Designing a minibinder against a thioesterase domain-containing protein

The target is a thioesterase domain-containing protein from Candidatus Marsarchaeota group 1.

Target sequence: MGFKLEKFGEGEVELSFSFSERIARRGGIVHGGVVMYSLDSAAGLAVMSLNEGVDQLTIELKVNFLEPLKHSPFKAKGRVLRMGSATAVAEGEVIDAKGTLCAKALGTWFLVKKGLQTPSSSFNK

Starting binder: GKSLRERRLDALKKFFAAYPGATYTESTEETEEGTDLILTADFPDGRLNIRFEASEDEDDKVEIDLYLAAPGSGSFYRDLKEAVEIIKNQ

This is the structural model for those sequences.
Amino acid sequence: MGFKLEKFGEGEVELSFSFSERIARRGGIVHGGVVMYSLDSAAGLAVMSLNEGVDQLTIELKVNFLEPLKHSPFKAKGRVLRMGSATAVAEGEVIDAKGTLCAKALGTWFLVKKGLQTPSSSFNK
Amino acid sequence: GKSLRERRLDALKKFFAAYPGATYTESTEETEEGTDLILTADFPDGRLNIRFEASEDEDDKVEIDLYLAAPGSGSFYRDLKEAVEIIKNQ
């Protein structure tokens, strides 16, 4: 699954994607997991645009599904609400081509600083 | 000398070539506006497709598509951020 980068920087990201049968569930509706993936990606990238450290990890992402994604193309928007020293909070939303708000998210990211090891997405050796 | 898009392309190739586990390919595409230059980079966690469009306005337009191998990969997000900064700083 791919995204076109429409906007990136200063704590704001916009990604666009189109309907395809690969991302649909039975009934021709975009699968909720794809919607969550787009929200995590847009909001996480928004955090990365302000992250001066070496890595980041999603701690939590709460998603409310509001309307089905009906009118392609779709836009996933991310915006940082607060950059703290150890964590960041960002929101995400998915809108369709008619401007319908289809999903909203709020999430928290752990910020990995220079000179600290991550809690180790790669901790094995 | 080198055009803006050639400088951007060369700088990105340097970044990708130095990145452990990354690979990249170059290609071109002929359009009505001229020749687009395309750089596709495969990182361990994702792929970037960077297109420098031929422009009738002589603005060097850049289109970036990203393909994530897994959600929430901070390493790939940082690679995207670095690529964008390289492009902007040329």

All structures and binding effects described here are predicted by computation, and none has been measured.

What does p.Asp65His/p.Leu68Met do to the starting binder? Predicted binding is essentially unchanged, so the start remains the running best. On the binder's fourth strand, His65 rests against target Lys4, which aspartate only grazed. Met68 gives up a backbone hydrogen bond to target Tyr37, forms one with target Met1 and reaches target Phe3, so gains and losses may cancel.

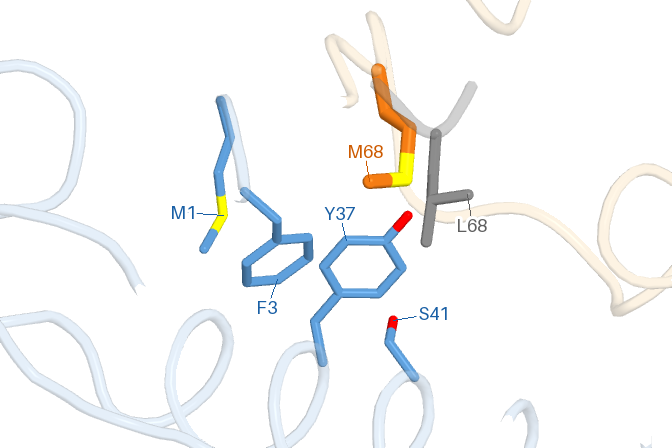
The p.Leu68Met site, with the old side chain gray, the new one orange, and target Met1, Phe3 and Tyr37 blue. Throughout, dashed lines are the polar contacts of just the one model drawn; the text counts only contacts that most of the models share.

How does p.Leu68Pro/p.Asp79Val fare? Predicted affinity rises, and this candidate becomes the running best. Pro68 stays against target Tyr37 without leucine's backbone hydrogen bond, while binder Arg78 gains a hydrogen bond to the backbone of target Val54. Position 79, in the binder's second helix, has no lasting target contact before or after, so the benefit may be indirect.

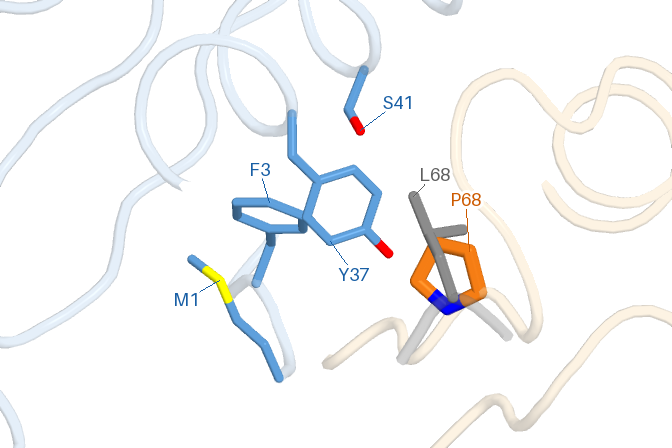
Replacement p.Leu68Pro beside target Met1, Phe3, Tyr37 and Ser41.

What follows from p.Gly74Leu/p.Lys88Leu? The pair is predicted to destabilize the complex severely. In the second helix, Leu74 presses against target Gln56 and Leu57, where glycine made little contact, and Leu88 loses lysine's faint touch on target Phe8. A bulky residue may fit poorly at binder position 74, though neither replacement is tested alone.

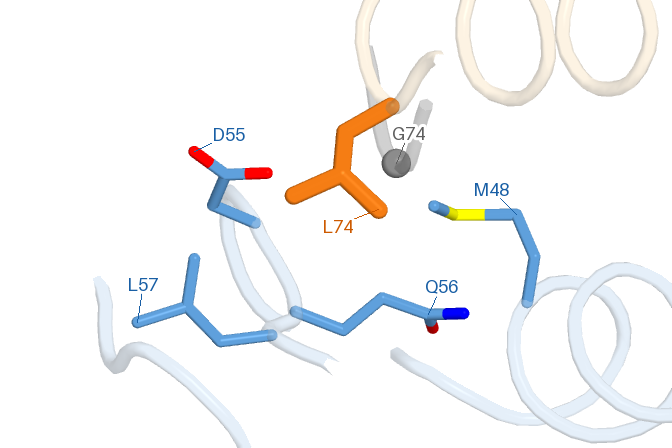
Replacement p.Gly74Leu with target Met48, Asp55, Gln56 and Leu57.

How does binding respond to p.Leu66Phe/p.Ala70Leu/p.Pro71Glu? Predicted binding is weaker. Phe66 keeps leucine's contacts and also reaches target Leu15 and Leu45. In the binder's loop, Leu70 still only brushes target Tyr37, and Glu71 loses proline's packing against that ring, a loss that may outweigh the added hydrophobic contacts.

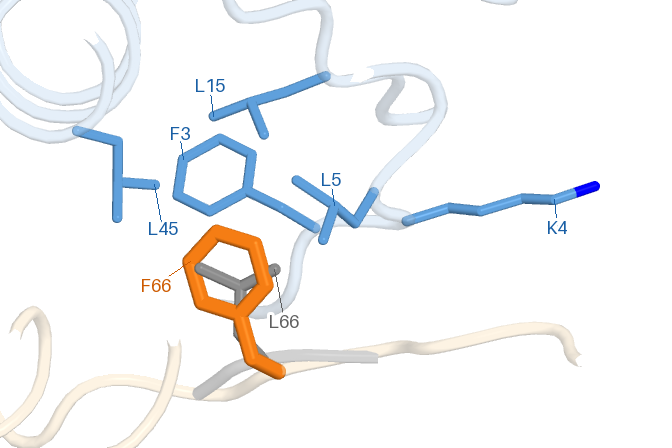
Replacement p.Leu66Phe among target Phe3, Leu5, Leu15 and Leu45.

What is the effect of p.Glu63Tyr/p.Pro71Glu/p.Gly72Arg? Predicted affinity falls sharply. The binder loses both the salt bridge from its Glu63 to target Lys4 and the packing of its Pro71 against target Tyr37. None of the new residues, including Arg72 in the loop, settles against the target to compensate.

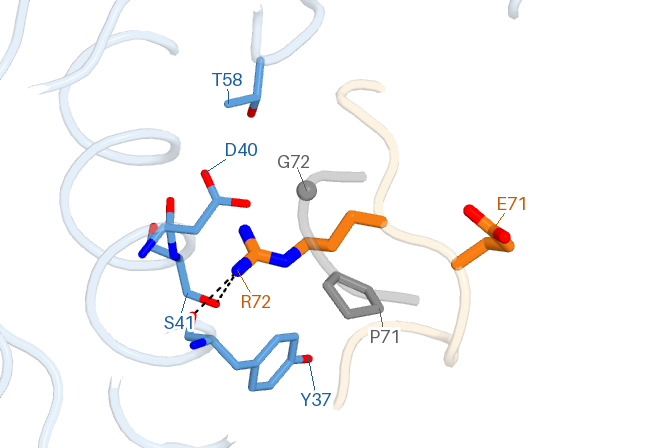
Replacements p.Gly72Arg/p.Pro71Glu near target Tyr37, Asp40 and Thr58.

Where does p.Thr25Val/p.Leu66Ile/p.Pro68Leu lead? It is predicted to diminish binding. Ile66 keeps the backbone pairing with target Phe3 but no longer reaches target Leu5, suggesting that a side chain branched near the backbone fits less well. The restored Leu68 adds contact with target Phe3, while position 25, on the binder's first strand, stays out of the interface.

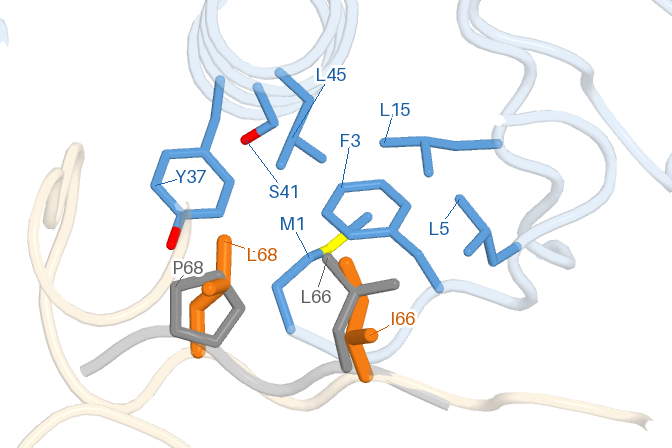
Replacements p.Leu66Ile/p.Pro68Leu with target Phe3, Leu5 and Tyr37.

What happens with p.Pro71Phe/p.Leu80Trp? Predicted binding is far weaker. In the running best, binder Pro71 lies against target Tyr37 and binder Leu80 against target Leu45. The larger aromatic rings may not fit, but this candidate cannot be placed reliably on the target, so its contacts offer no explanation.

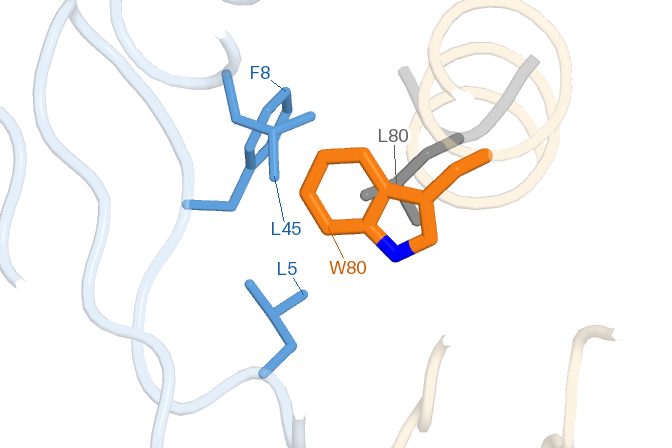
Replacement p.Leu80Trp with target Leu5, Phe8 and Leu45.

How does p.Tyr67Phe/p.Val84His compare with the running best? Predicted affinity holds about level, and the pair is not kept. Phe67 lies against target Gly2 as tyrosine did, suggesting that the hydroxyl is dispensable. In the second helix, His84 takes over valine's contact with target Phe8.

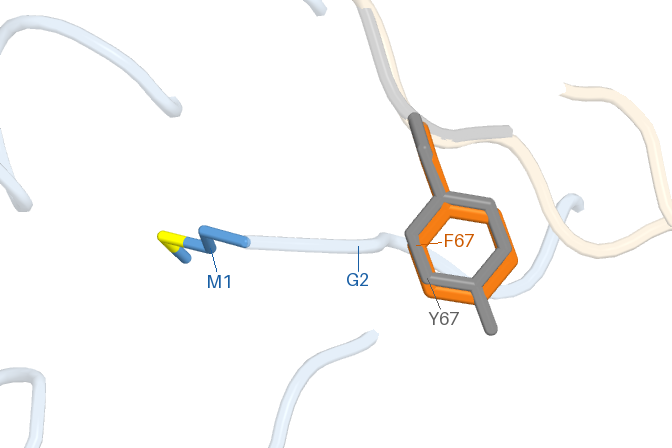
Replacement p.Tyr67Phe beside target Met1 and Gly2.

What comes of p.Leu66His/p.Ala70Ser/p.Lys88Asp? This candidate is predicted to destabilize the complex greatly. His66 adds a hydrogen bond to the backbone of target Phe3 and exchanges target Leu5 for Leu15, but placing a polar ring among hydrophobic residues is probably costly. Ser70 remains marginal at target Tyr37, and Asp88 loses a glancing contact with target Phe8.

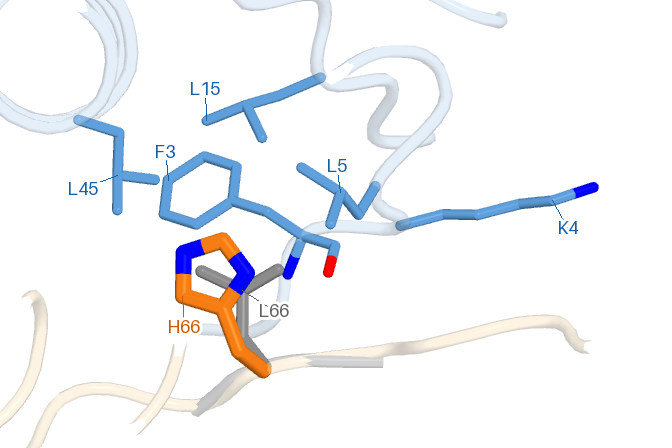
Replacement p.Leu66His among target Phe3, Leu5, Leu15 and Leu45.

What does p.Glu63Tyr/p.Tyr77Met do? Predicted binding stays much the same, and the running best stands. Met77 covers the same stretch of target helix as tyrosine: Ser41, Gly44, Leu45 and Met48. Tyr63 again forfeits the salt bridge to target Lys4, which hints that the earlier sharp fall with this replacement owed more to the accompanying loop changes.

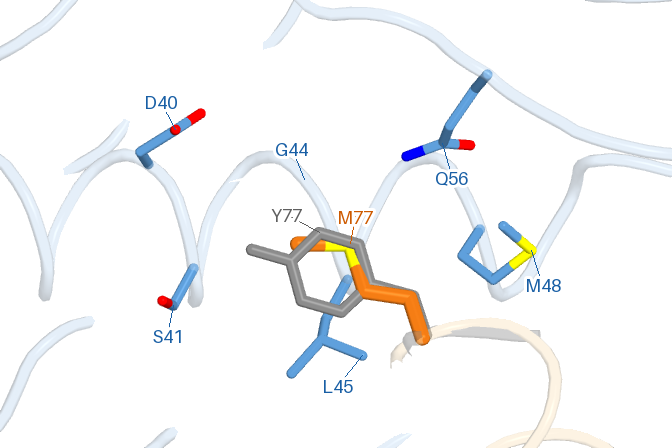
Replacement p.Tyr77Met facing target Ser41, Gly44, Leu45 and Met48.

How does p.Gly74Ala/p.Ser75Glu/p.Phe76Asp turn out? Predicted affinity falls. Ala74 gains packing against target Gln56, but Glu75 loses serine's backbone hydrogen bond to target Asp55, and binder Leu66 loses its side-chain packing. Binder position 76 makes no lasting target contact either way. The added negative charges may be unwelcome near target Asp55 or may unsettle the binder's helix.

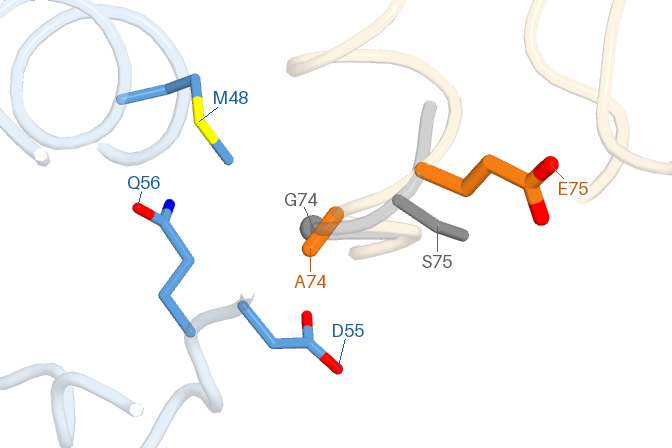
Replacements p.Gly74Ala/p.Ser75Glu near target Met48, Asp55 and Gln56.

What is the result of p.Ile64Gln/p.Lys81Leu? It is predicted to diminish binding substantially. Gln64 preserves isoleucine's backbone pairing and packing with target Leu5. Leu81 still meets target Phe8 and Met48, but loses target Ser49 and lysine's hydrogen bonds to the target backbone at Met48 and Asn51. The missing amino group is a plausible cause.

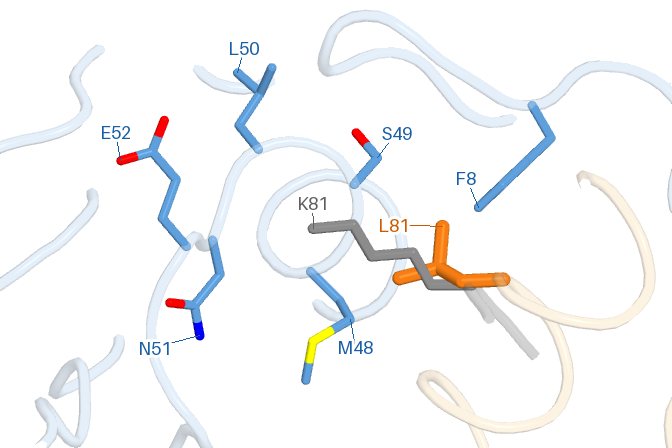
Replacement p.Lys81Leu with target Phe8, Met48, Ser49 and Asn51.

What happens with p.Asp65Ile/p.Gly72Ser/p.Gly74Ala? The combination is predicted to stabilize the complex and becomes the running best. Each position previously only skimmed the target. Now Ile65 rests on target Gly2, Ser72 hydrogen-bonds to target Asp40, and Ala74 meets target Gln56. Small side chains seem to fill space left by the glycines, although no single replacement can take the credit.

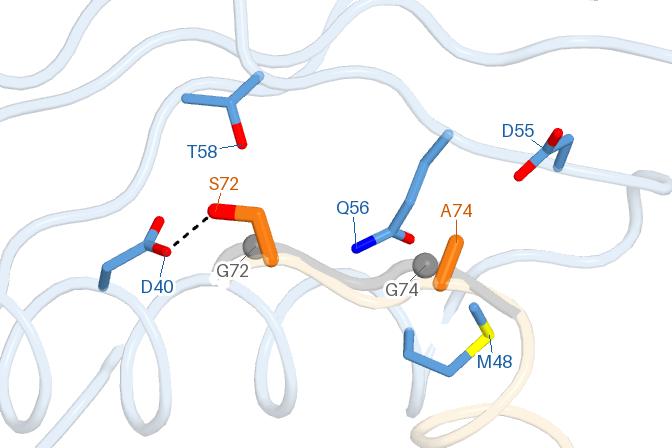
Replacements p.Gly74Ala/p.Gly72Ser near target Asp40, Gln56 and Thr58.

How does p.Ile65Asp/p.Ser72Gly/p.Val79Ala fare? Predicted binding is weaker. The two reversions remove the packing against target Gly2 and the hydrogen bond to target Asp40, while Ala79, like valine, has no lasting target contact. This supports a role for binder Ile65, Ser72 or both, without excluding an indirect effect at position 79.

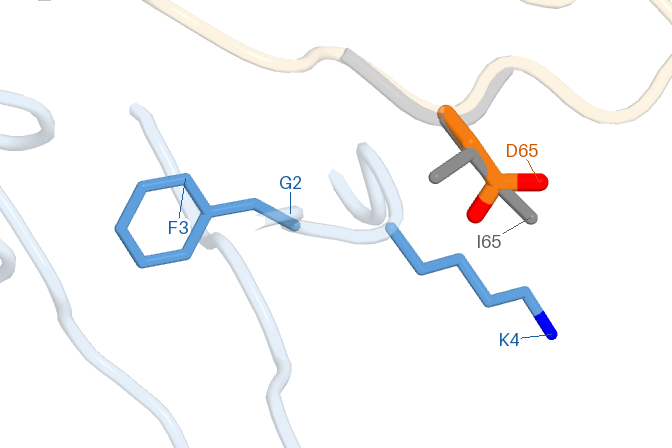
Replacement p.Ile65Asp beside target Gly2, Phe3 and Lys4.

What follows from p.Pro68Ala/p.Pro71Asp? The pair is predicted to destabilize the complex. Ala68 makes a backbone hydrogen bond to target Tyr37, which Pro68 only grazes in the running best, but Asp71 abandons the packing against that ring. As with glutamate, an acidic side chain seems a poor substitute for proline's nonpolar surface.

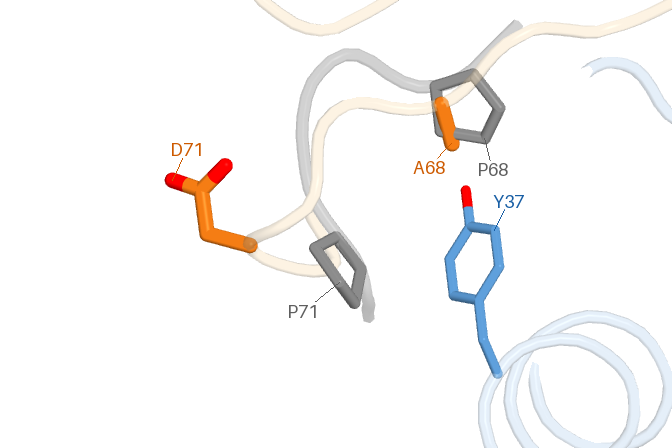
Replacements p.Pro68Ala/p.Pro71Asp around target Tyr37.

How does binding respond to p.Glu63Gln/p.Ser72His/p.Val84Met? Predicted affinity falls steeply. His72 hydrogen-bonds to target Asp40 and Thr58, whereas serine bonded only to Asp40, and Met84 adds contact with target Leu5. However, Gln63 loses the salt bridge to target Lys4, and binder Leu66 slips off target Leu5. Since that bridge seemed dispensable earlier, the larger side chains may be displacing the binder, but the contacts leave this unsettled.

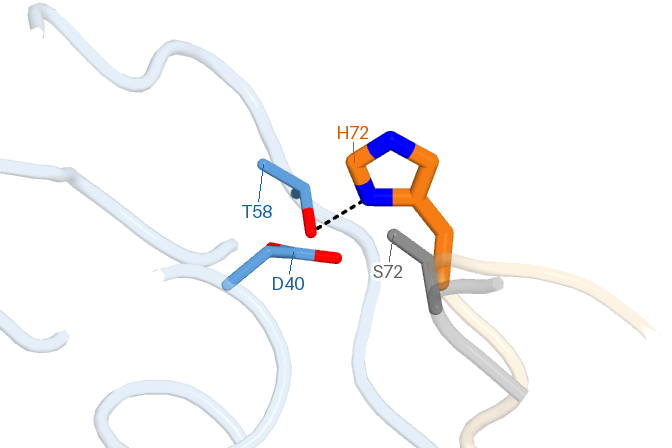
Replacement p.Ser72His with target Asp40 and Thr58.

What is the effect of p.Ser72Asn/p.Arg78Tyr/p.Leu80Met? Predicted binding is much weaker. Asn72 retains the hydrogen bond to target Asp40, and Met80 trades target Leu5 for Phe8. Tyr78 loses everything arginine offered: packing against target Met48, a hydrogen bond to the backbone of target Val54 and a salt bridge with target Asp55. That loss is the likeliest explanation.

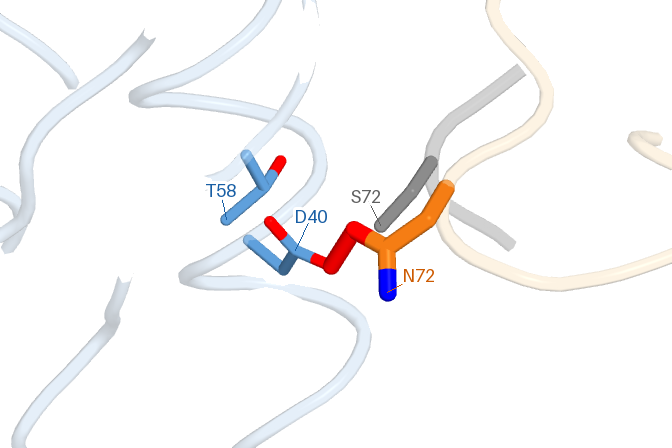
Replacement p.Ser72Asn beside target Asp40 and Thr58.

Where does p.Leu66Val/p.Tyr77Arg lead? It is predicted to diminish binding greatly. The shorter Val66 keeps its backbone pairing but loses the packing against target Phe3 and Leu5. Arg77 retains tyrosine's helix contacts and forms a salt bridge with target Asp40, while binder Ser72 loses its bond to that residue. The new charge pair apparently cannot offset these losses.

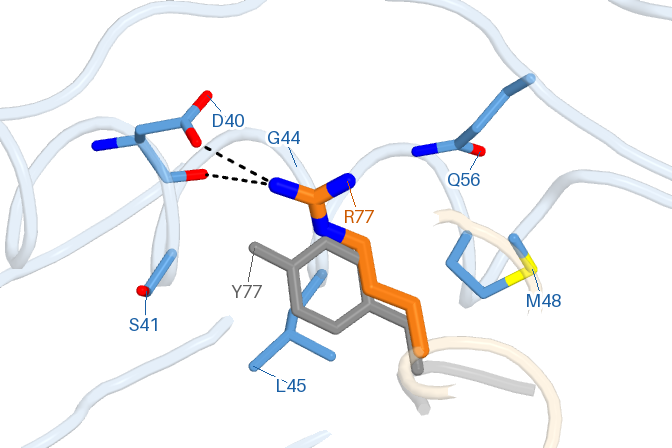
Replacement p.Tyr77Arg facing target Asp40, Gly44, Leu45 and Met48.

The overall best carries p.Asp65Ile/p.Leu68Pro/p.Gly72Ser/p.Gly74Ala/p.Asp79Val. Its predicted binding is far stronger than that of the start, and its interface is modelled with confidence.

Final binder: GKSLRERRLDALKKFFAAYPGATYTESTEETEEGTDLILTADFPDGRLNIRFEASEDEDDKVEIILYPAAPSSASFYRVLKEAVEIIKNQ

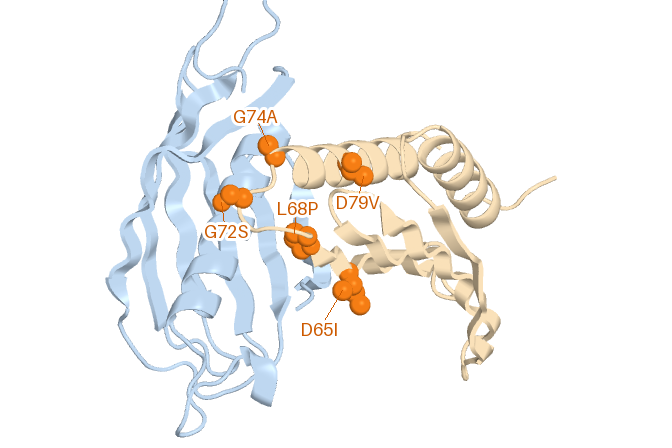
The whole final complex, with the target pale blue, the binder pale orange and side chains that differ from the start as orange spheres.

The predictions favor a binder that pairs a strand with the target's first strand and lays a helix against the neighboring hydrophobic surface. Binder Ile64 and Leu66 supply the backbone pairing with target Leu5 and Phe3. Leucine looks best suited to position 66, since candidates with phenylalanine, isoleucine, histidine or valine there all lose predicted affinity. In the binder's loop, the predictions favor Pro71 against target Tyr37 and a small hydrogen-bond donor, Ser72, at target Asp40.

Along the binder's helix, they favor a small residue at 74, tyrosine or methionine at 77 over target Gly44, Leu45 and Met48, and leucine at 80. Binder Arg78 and Lys81 appear to need long, basic side chains that both pack and hydrogen-bond to the target backbone. Binder positions 63, 67 and 84 tolerate some change. Because replacements always come in groups, these preferences are inferences, but the predictions argue against acidic residues at binder positions 71, 75 and 76, bulk at 72 and 74, and added contacts that come at the expense of existing packing.